# Editing an antibody Fv against a DUF3630 family protein

How can a binder cover exposed aromatic rings while also satisfying the charged groups beside them, which are costly to take out of water? This site on a DUF3630 family protein from Gammaproteobacteria poses that problem across a patch of strands and loops.

Target sequence: MINMDFTTKGGIVTLDDFHIDEKQPLENFLEVLKKDMLQVEFPGGFLLDIGWRPSFNIQGGFYVSLIKDYDWGAPMFSDSASNIELLKLKISEAINLL

Starting antibody Fv: VH: QVQLVQSGAEVKKPGSSVKVSCKASGGTTNRYIVSWVRQAPGQGLEYLGWISLLFGTPKYNEKFKGRVTITADKSTSTAYMELSSLRSEDTAVYYCARSEKSSGLRLSLEYWGQGTMVTVSS VL: DVVMTQSPLSLPVTLGQPASISCRSSQSLVNSRGIELFYWFQQRPGQSPRRLIYKVSELDSGVPDRFSGSGSGTDFTLKISRVEAEDVGVYYCMQSIRATPTFGQGTKLEIK

Co-folded model of the target and the binder:
């Protein structure tokens, strides 16, 4: 799992395929870089959704979405990140909307 | 394999309320959604709303907001739909449905209950 | 609300002949992850609906391969390559891109 605490806003991790050693290059984890990497659900019908696109392609990037009531057509937050440090910043930015 | 078993048929008078239950078995995830759909005789499918069993948070179709109440008991894997101020046009088969898929497929209605006939007659 | 429009609403077919059902959505059904949230359901007489197809073209387990789904964006098609007697029923398209899923009107498939 990514090294972050989701419990401060009551988040519960409902999917965790984020099996990456943050101390190593992403190239070593290419088979983990897929559309469904991490999902965290929060009280009030919020879903934080993290994946990598294109799957299994080092030239891709992380995508961060915050969705209310599974309304995928109108995300509250949508951004991308090329590395884990930036990903953590984008996740924090999304969670601050709660 | 998920199974959804609903409560039995009901005959109701106009102005009353009905509460239908939907008990799941065979599912293993606590993040699933239970959806409610109805079908009047000879008519199409109409979505009422859903509830997350994880947090007990419902979402309603605005057409029914104020008359429909969706609740859940996570410990028994049972969802409930209550429709108040019943009218004759509420006569329908009421279905529960859910998905075991994660990702964006949680509202995809993979598994369906057997349906509960609710008849509203004076 | 996303409006789902099916055509035709009534579809008489001779046994062994192909059948085709169209569905159009009032907006794109592609989510932020590139997944199209579009489905086909079958309801045989006196039965609960059954999901046939998810993500436009993916057949559910136990669905015969004479069924196929295609389309993208706002235009989608369900095809049955050779209609069998057990295929009688009503077919519904559905979207789940928004908070409240919506269905098409249904297409009643009948054997001539």
């Amino acid at each position: 799992m990514i090294n972050m605490d989701f419990t401060t806003k009551g988040g519960i991790v409902t999917l965790d395929d984020f099996h990456i050693d943050e101390k190593q290059p992403l190239e070593n984890f290419l088979e983990v870089l897929k559309k469904d990497m991490l999902q965290v659900e929060f009280p009030g019908g919020f879903l934080l959704d993290i994946g990598w696109r294109p799957s299994f392609n080092i030239q891709g990037g992380f995508y961060v979405s915050l969705i209310k009531d599974y309304d995928w057509g109108a995300p509250m937050f949508s951004d991308s990140a090329s590395n884990i440090e930036l990903l953590k910043l984008k996740i924090s930015e999304a969670i601050n909307l709660l | 394999q998920v199974q959804l078993v609903q409560s039995g048929a009901e005959v109701k008078k106009p102005g009353s309320s009905v509460k239908v239950s939907c008990k799941a078995s065979g599912g293993t995830t606590n993040r699933y959604i239970v959806s409610w759909v109805r079908q009047a005789p000879g008519q199409g499918l109409e979505y009422l709303g859903w509830i997350s069993l994880l947090f007990g948070t419902p979402k309603y179709n605005e057409k029914f907001k104020g008359r429909v109440t969706i609740t859940a008991d996570k410990s028994t894997s049972t969802a409930y739909m209550e429709l108040s101020s019943l009218r004759s046009e509420d006569t329908a088969v009421y279905y529960c449905a859910r998905s075991e898929k994660s990702s964006g497929l949680r509202l995809s209605l993979e598994y369906w209950g057997q349906g509960t006939m609710v008849t509203v007659s004076s | 609300d996303v409006v789902m429009t099916q055509s035709p609403l009534s579809l008489p077919v001779t046994l062994g002949q192909p059948a085709s059902i169209s569905c159009r959505s009032s907006q794109s059904l592609v989510n932020s992850r590139g997944i199209e949230l579009f489905y086909w359901f079958q309801q045989r007489p006196g039965q609960s609906p059954r999901r046939l197809i998810y993500k436009v073209s993916e057949l559910d387990s136990g669905v015969p391969d004479r069924f196929s789904g295609s389309g993208s964006g706002t235009d989608f098609t369900l095809k049955i390559s050779r209609v069998e007697a057990e295929d009688v029923g009503v077919y519904y398209c559905m979207q789940s891109i928004r908070a409240t899923p919506t269905f098409g009107q249904g297409t009643k498939l009948e054997i001539k």

All structures and binding outcomes here are computed predictions, and none comes from an experiment. Residues are numbered sequentially along each chain, not by an antibody convention. Each trial edits the baseline, meaning the best design so far.

## Trial 1: light-chain Ala99His

Problem: Ala99, in CDR-L3, rests against target Asp71. Does Ala99His weaken predicted binding?

Solution: No, predicted binding is about the same, and the baseline stays. Histidine touches target Asp69 as well as Asp71, but the extra reach seems to add little.

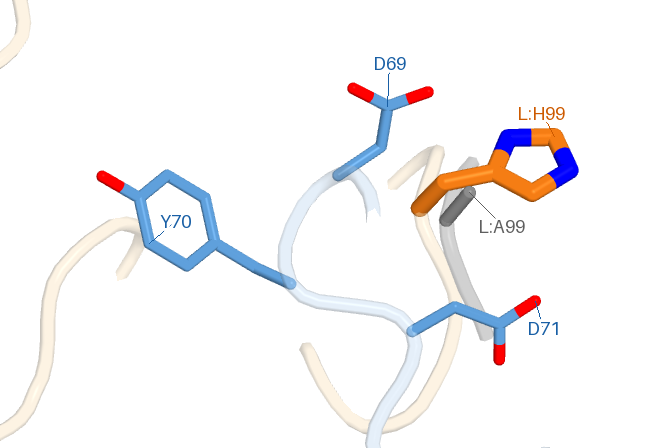
Light-chain Ala99His is shown with the old side chain gray, the new one orange, and target Asp69, Tyr70 and Asp71 blue. Each close-up shows one of several predicted models, with close polar atoms joined by dashes; only those that persist from model to model count as bonds in the text.

## Trial 2: light-chain Gly34Asp

Problem: Gly34, in CDR-L1, only grazes target Arg53. What happens to predicted binding with Gly34Asp?

Solution: It is predicted to go up, and the edit joins the baseline. Asp34 makes a salt bridge and a backbone hydrogen bond with target Lys35. A carboxylate probably suits this spot between basic residues.

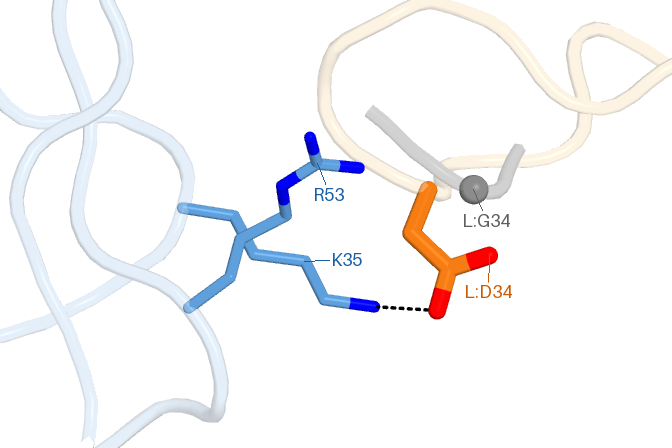
Light-chain Gly34Asp is shown with target Lys35 and Arg53.

## Trial 3: light-chain Ala99Gly

Problem: Imagine the baseline with only Ala99Gly, removing the methyl group beside target Asp71. How would predicted affinity compare?

Solution: Predicted affinity is lower, so alanine stays. Glycine scarcely reaches Asp71, and light-chain Ser32 loses its hydrogen bond to target Ser65. Lost packing and a looser loop may outweigh the contacts gained elsewhere.

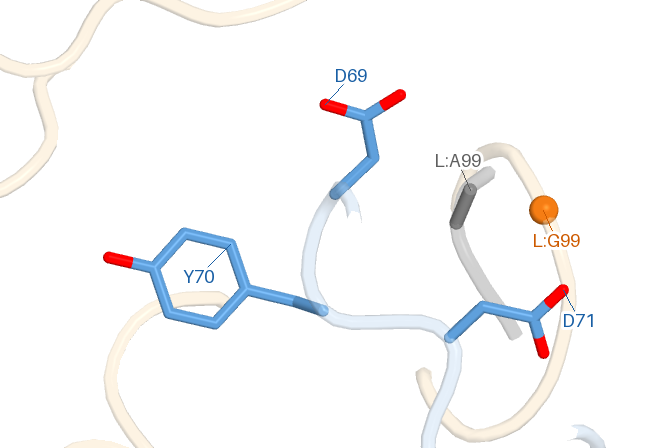
Light-chain Ala99Gly is shown with target Asp69, Tyr70 and Asp71.

## Trial 4: light-chain Asn31Pro/Leu37Tyr

Problem: Asn31 and Leu37, in CDR-L1, both lie against target Trp72. Is Asn31Pro/Leu37Tyr expected to bind less or more avidly than the baseline?

Solution: About equally avidly, by prediction, so neither edit is kept. Tyr37 still meets Trp72, but Pro31 loses steady contact, and the neighbouring light-chain Ser32 and Arg33 lose bonds to target Ser65 and Asp36. The edits may be neutral or may offset each other.

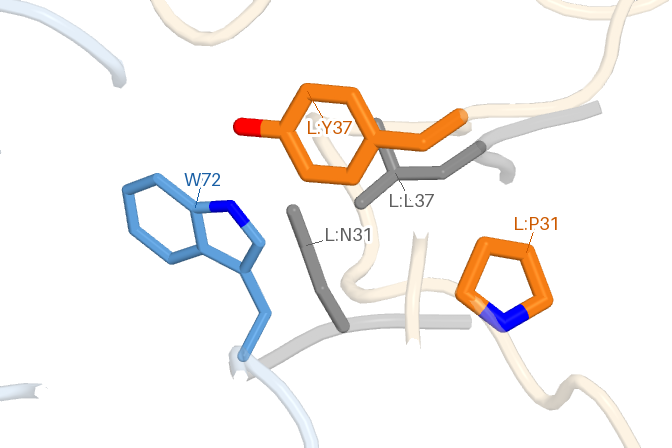
Light-chain Asn31Pro/Leu37Tyr is shown with target Trp72, the old binder overlaid on the new pose.

## Trial 5: heavy-chain Ser102Leu / light-chain Lys55Asn

Problem: Ser102, in CDR-H3, brushes target Thr14 and Leu15, while Lys55, in CDR-L2, forms a salt bridge with target Asp36. How should Ser102Leu/Lys55Asn rank in predicted binding?

Solution: Below the baseline, which stands. Neither new residue holds a steady contact, and heavy-chain Arg106 loses its bonds to target Thr14, Gln39 and Glu41. These polar losses probably outweigh new packing nearby, though neither edit can be singled out.

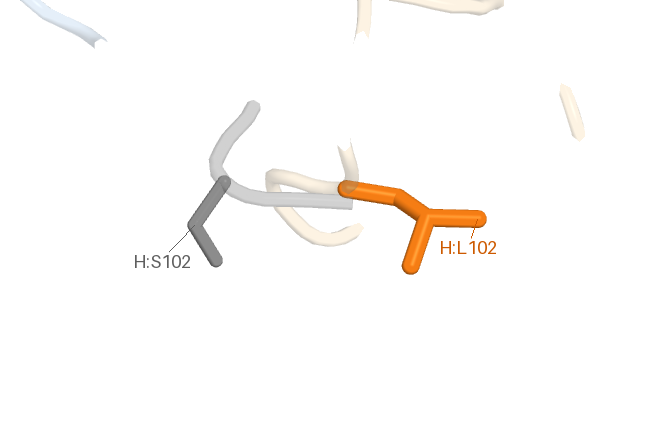
Heavy-chain Ser102Leu is shown with the old binder overlaid on the new pose and no target residue near enough to draw.

## Trial 6: heavy-chain Arg31Leu/Phe55Lys

Problem: Arg31, in CDR-H1, has no lasting target contact, while Phe55, in CDR-H2, covers target Ile12, Glu41, Phe42 and Pro43. Briefly, how does Arg31Leu/Phe55Lys change predicted binding?

Solution: It erodes predicted binding severely and is dropped. Leu31 stays unengaged, Lys55 merely skims target Pro43 and Gly44, and hydrogen bonds to target Gln39 and Ser65 disappear. Putting a charge on a largely nonpolar patch is a plausible cause, although the edits are not separated.

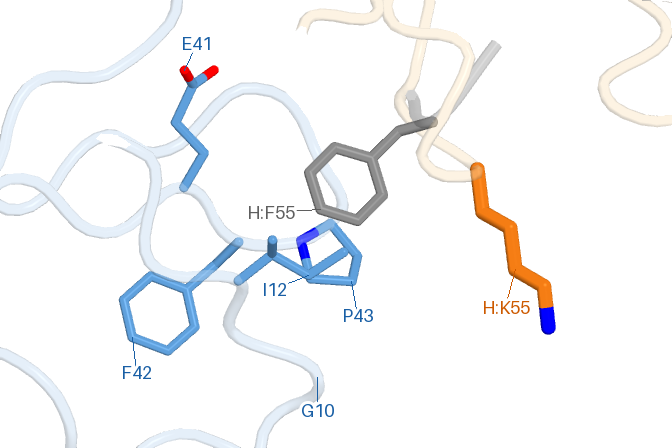
Heavy-chain Phe55Lys is shown with target Ile12, Glu41, Phe42 and Pro43.

## Trial 7: heavy-chain Trp50Val/Phe55Gly

Problem: In CDR-H2, Trp50 lies against target Asp69 and Tyr70, and Phe55 covers the patch around target Phe42. Does Trp50Val/Phe55Gly weaken predicted binding?

Solution: Yes, predicted binding is weaker, so both rings stay. Val50 keeps only Tyr70, Gly55 makes no steady contact, and heavy-chain Lys59 loses its salt bridge to target Asp69. The smaller residues probably bury too little surface.

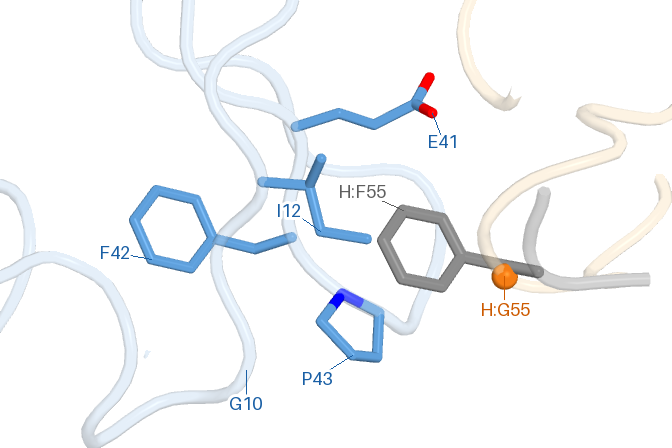
Heavy-chain Phe55Gly is shown with target Ile12, Glu41, Phe42 and Pro43.

## Trial 8: heavy-chain Ile33Tyr/Arg106Leu

Problem: Ile33 (CDR-H1) and Arg106 (CDR-H3) both touch target Tyr70. Arg106 also hydrogen-bonds to target Thr14 and Gln39 and forms a salt bridge with Glu41. What happens to predicted binding with Ile33Tyr/Arg106Leu?

Solution: It is predicted to go down, and the baseline stands. Tyr33 hydrogen-bonds to target Glu41, and Leu106 meets target Leu47 and Tyr70. These neutral side chains apparently cannot replace the arginine's polar network.

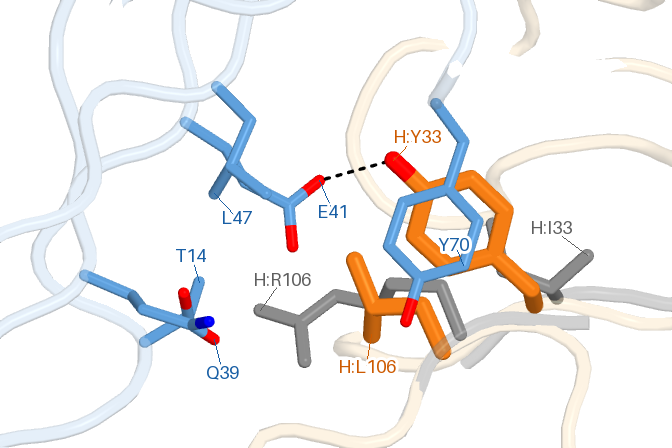
Heavy-chain Ile33Tyr/Arg106Leu is shown with target Thr14, Gln39, Glu41, Leu47 and Tyr70.

## Trial 9: light-chain Asn31Asp/Ser32Tyr

Problem: In CDR-L1, Asn31 touches target Trp72, while Ser32 hydrogen-bonds to target Ser65 and makes a backbone hydrogen bond with Arg53. Imagine the baseline with Asn31Asp/Ser32Tyr. How would predicted affinity compare?

Solution: Predicted affinity is far higher, and both edits join the baseline. Asp31 stays against Trp72. Tyr32 keeps the backbone bond, hydrogen-bonds to target Asp49 and nestles among target Tyr63, Ser65, Trp72 and Pro75. Filling this ring-lined surface plausibly explains the pair's gain, even though light-chain Arg33 loses its salt bridge to Asp49.

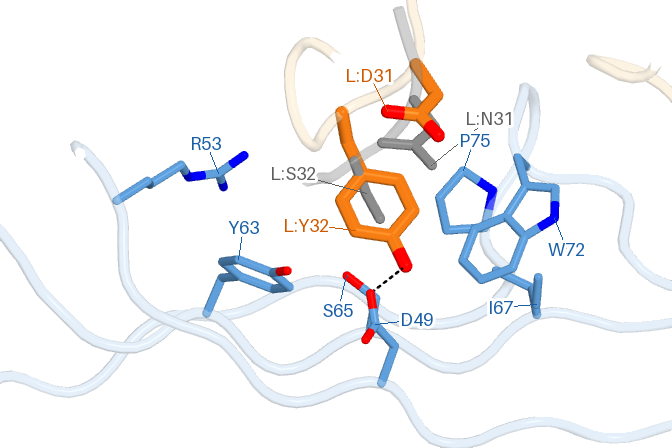
Light-chain Asn31Asp/Ser32Tyr is shown with target Asp49, Arg53, Tyr63, Ser65, Trp72 and Pro75.

## Trial 10: light-chain Ile97Val

Problem: Ile97, in CDR-L3, pairs its backbone with those of target Trp72 and Gly73 and presses against Gly73. Is Ile97Val expected to bind less or more avidly?

Solution: Less avidly, by prediction, so isoleucine stays. Valine keeps the backbone hydrogen bonds but loses the packing, probably because it is one carbon shorter.

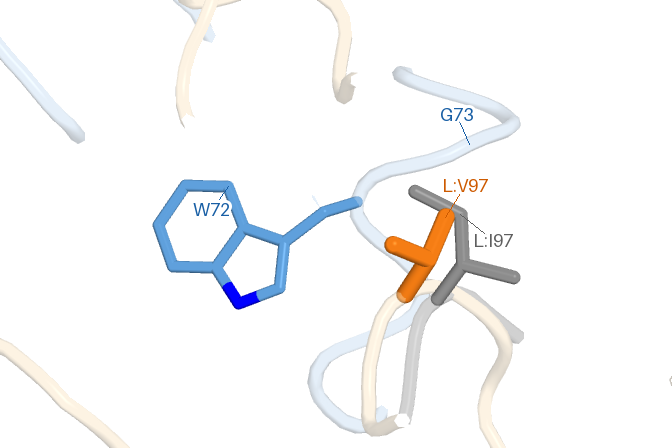
Light-chain Ile97Val is shown with target Trp72 and Gly73.

## Trial 11: light-chain Arg33Lys/Leu37Tyr

Problem: Arg33, in CDR-L1, has a backbone hydrogen bond to target Lys35, a salt bridge with Asp36, and contacts with Tyr63 and Trp72. Leu37 also touches Trp72. How should Arg33Lys/Leu37Tyr rank in predicted binding?

Solution: Above the baseline, which it replaces. Lys33 leaves Trp72 but adds a salt bridge to target Asp49, and Tyr37 lies against Trp72. Elsewhere, light-chain Asp34 pairs with target Arg53, and heavy-chain Tyr32 hydrogen-bonds to target Glu41. Better charge pairing, aromatic packing or both could be responsible.

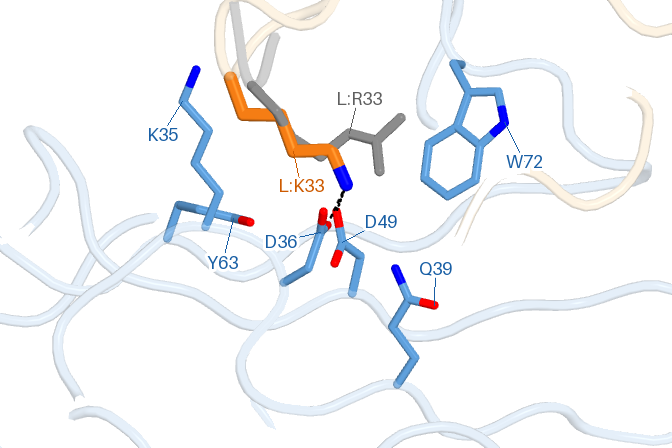
Light-chain Arg33Lys is shown with target Lys35, Asp36, Asp49, Tyr63 and Trp72.

## Trial 12: heavy-chain Phe55Ile / light-chain Tyr32Arg

Problem: Phe55 covers target Ile12 and Glu41 through Pro43, while light-chain Tyr32 bonds to target Asp49 and sits among Tyr63, Trp72 and their neighbours. Briefly, how does Phe55Ile/Tyr32Arg change predicted binding?

Solution: It erodes predicted binding and is dropped. Ile55 misses Ile12. Arg32 gives up the aromatic surface and hydrogen-bonds to target Ser78, with its charge close to target Arg53. Lost packing and repulsion may both contribute.

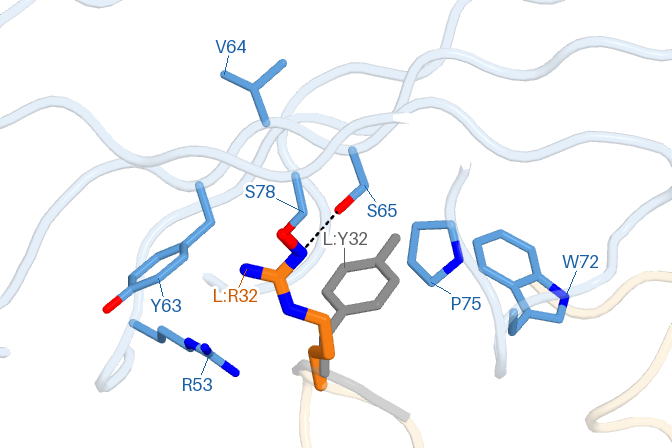
Light-chain Tyr32Arg is shown with target Arg53, Tyr63, Trp72 and Ser78.

## Trial 13: light-chain Asp31Ser

Problem: Asp31 rests against target Trp72. Does Asp31Ser weaken predicted binding?

Solution: No, predicted binding is essentially unchanged, and the baseline stays. Serine hardly reaches Trp72, so this contact seems dispensable. That points to Ser32Tyr as the likelier source of the gain in trial 9.

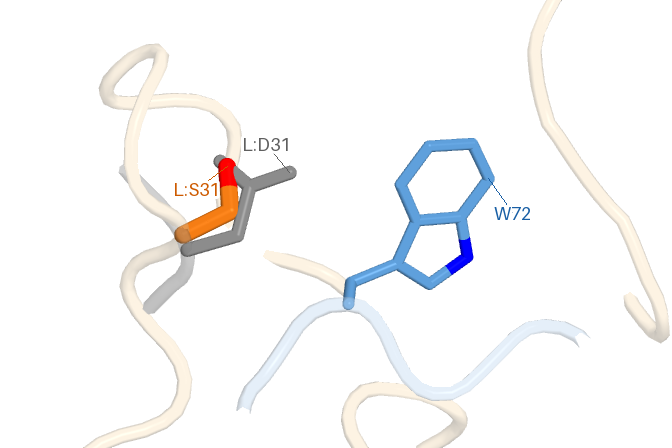
Light-chain Asp31Ser is shown with target Trp72.

## Trial 14: heavy-chain Ser102Pro / light-chain Ala99Ser

Problem: Ser102 now has no consistent target contact, and Ala99 touches target Asp71. What happens to predicted binding with Ser102Pro/Ala99Ser?

Solution: It is predicted to stay put, and neither edit is kept. Pro102 remains unengaged, while Ser99 trades Asp71 for target Asp69, hydrogen-bonding to its backbone. The exchange appears roughly even.

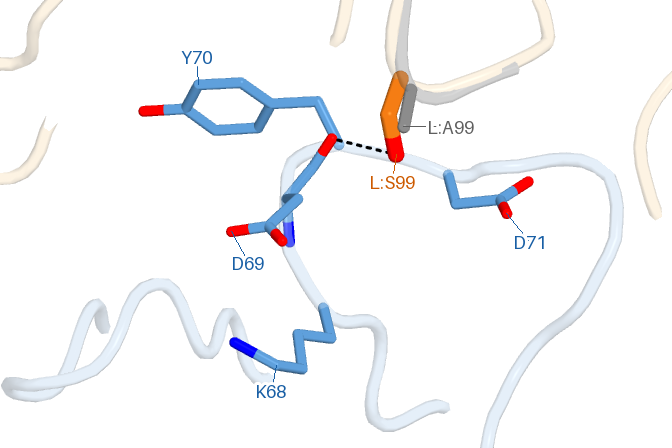
Light-chain Ala99Ser is shown with target Lys68, Asp69, Tyr70 and Asp71.

## Trial 15: light-chain Lys33Arg/Tyr37Phe

Problem: Lys33 bridges target Asp36 and Asp49 and contacts Lys35 and Tyr63, while Tyr37 lies against target Trp72. Imagine the baseline with Lys33Arg/Tyr37Phe. How would predicted affinity compare?

Solution: Predicted affinity is comparable, so the baseline stands. Arg33 keeps the lysine's contacts, and both new residues touch Trp72. This variant differs from the trial 9 design only by Leu37Phe, suggesting that a ring at 37 matters more than the choice of cation at 33. Pro31 may have masked that benefit in trial 4.

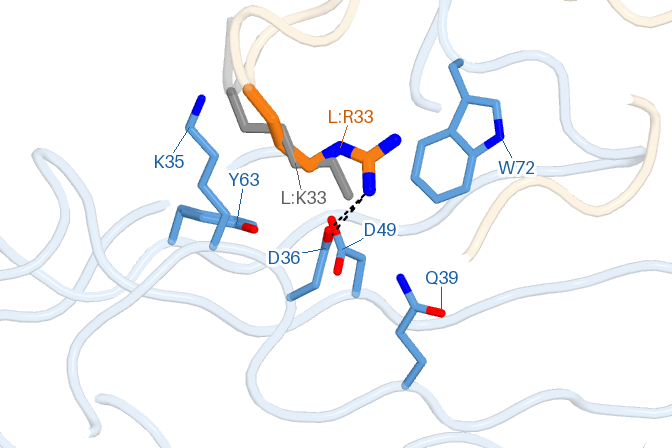
Light-chain Lys33Arg is shown with target Lys35, Asp36, Asp49, Tyr63 and Trp72.

## The final design

The best design comes from trial 11 and is predicted to bind far better than the start. It carries light-chain Asn31Asp/Ser32Tyr/Arg33Lys/Gly34Asp/Leu37Tyr, all in CDR-L1.

Final sequence: VH: QVQLVQSGAEVKKPGSSVKVSCKASGGTTNRYIVSWVRQAPGQGLEYLGWISLLFGTPKYNEKFKGRVTITADKSTSTAYMELSSLRSEDTAVYYCARSEKSSGLRLSLEYWGQGTMVTVSS VL: DVVMTQSPLSLPVTLGQPASISCRSSQSLVDYKDIEYFYWFQQRPGQSPRRLIYKVSELDSGVPDRFSGSGSGTDFTLKISRVEAEDVGVYYCMQSIRATPTFGQGTKLEIK

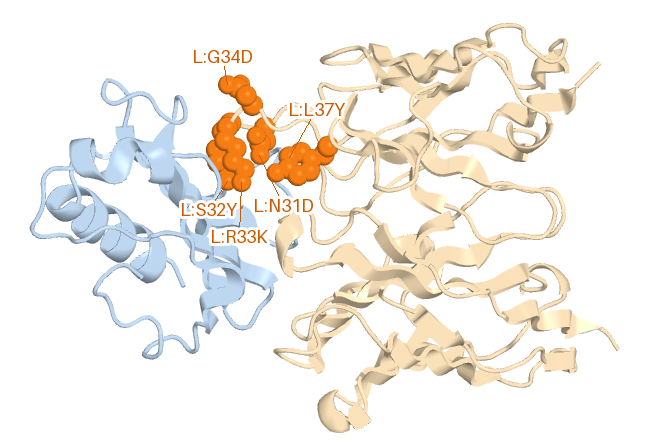
The final complex is shown with the target pale blue, the binder pale orange and the side chains that differ from the start as orange spheres.

## What this target wants

In the light chain, the predictions favor tyrosine at 32 against target Tyr63 and Trp72, and probably another ring at 37. They favor lysine or arginine at 33 for target Asp36 and Asp49, and aspartate at 34 near target Lys35 and Arg53. Isoleucine suits position 97, while 31 and 99 tolerate several side chains.

In the heavy chain, they favor keeping Phe55 on the patch around target Ile12 and Phe42, Trp50 and Ile33 against target Tyr70, and Arg106 paired with target Glu41. These preferences are less certain because they rest on paired edits.

The predictions argue against trimming light-chain 97 to valine or 99 to glycine. More tentatively, they discourage a positive charge at heavy-chain 55 or light-chain 32, and removing the one at light-chain 55.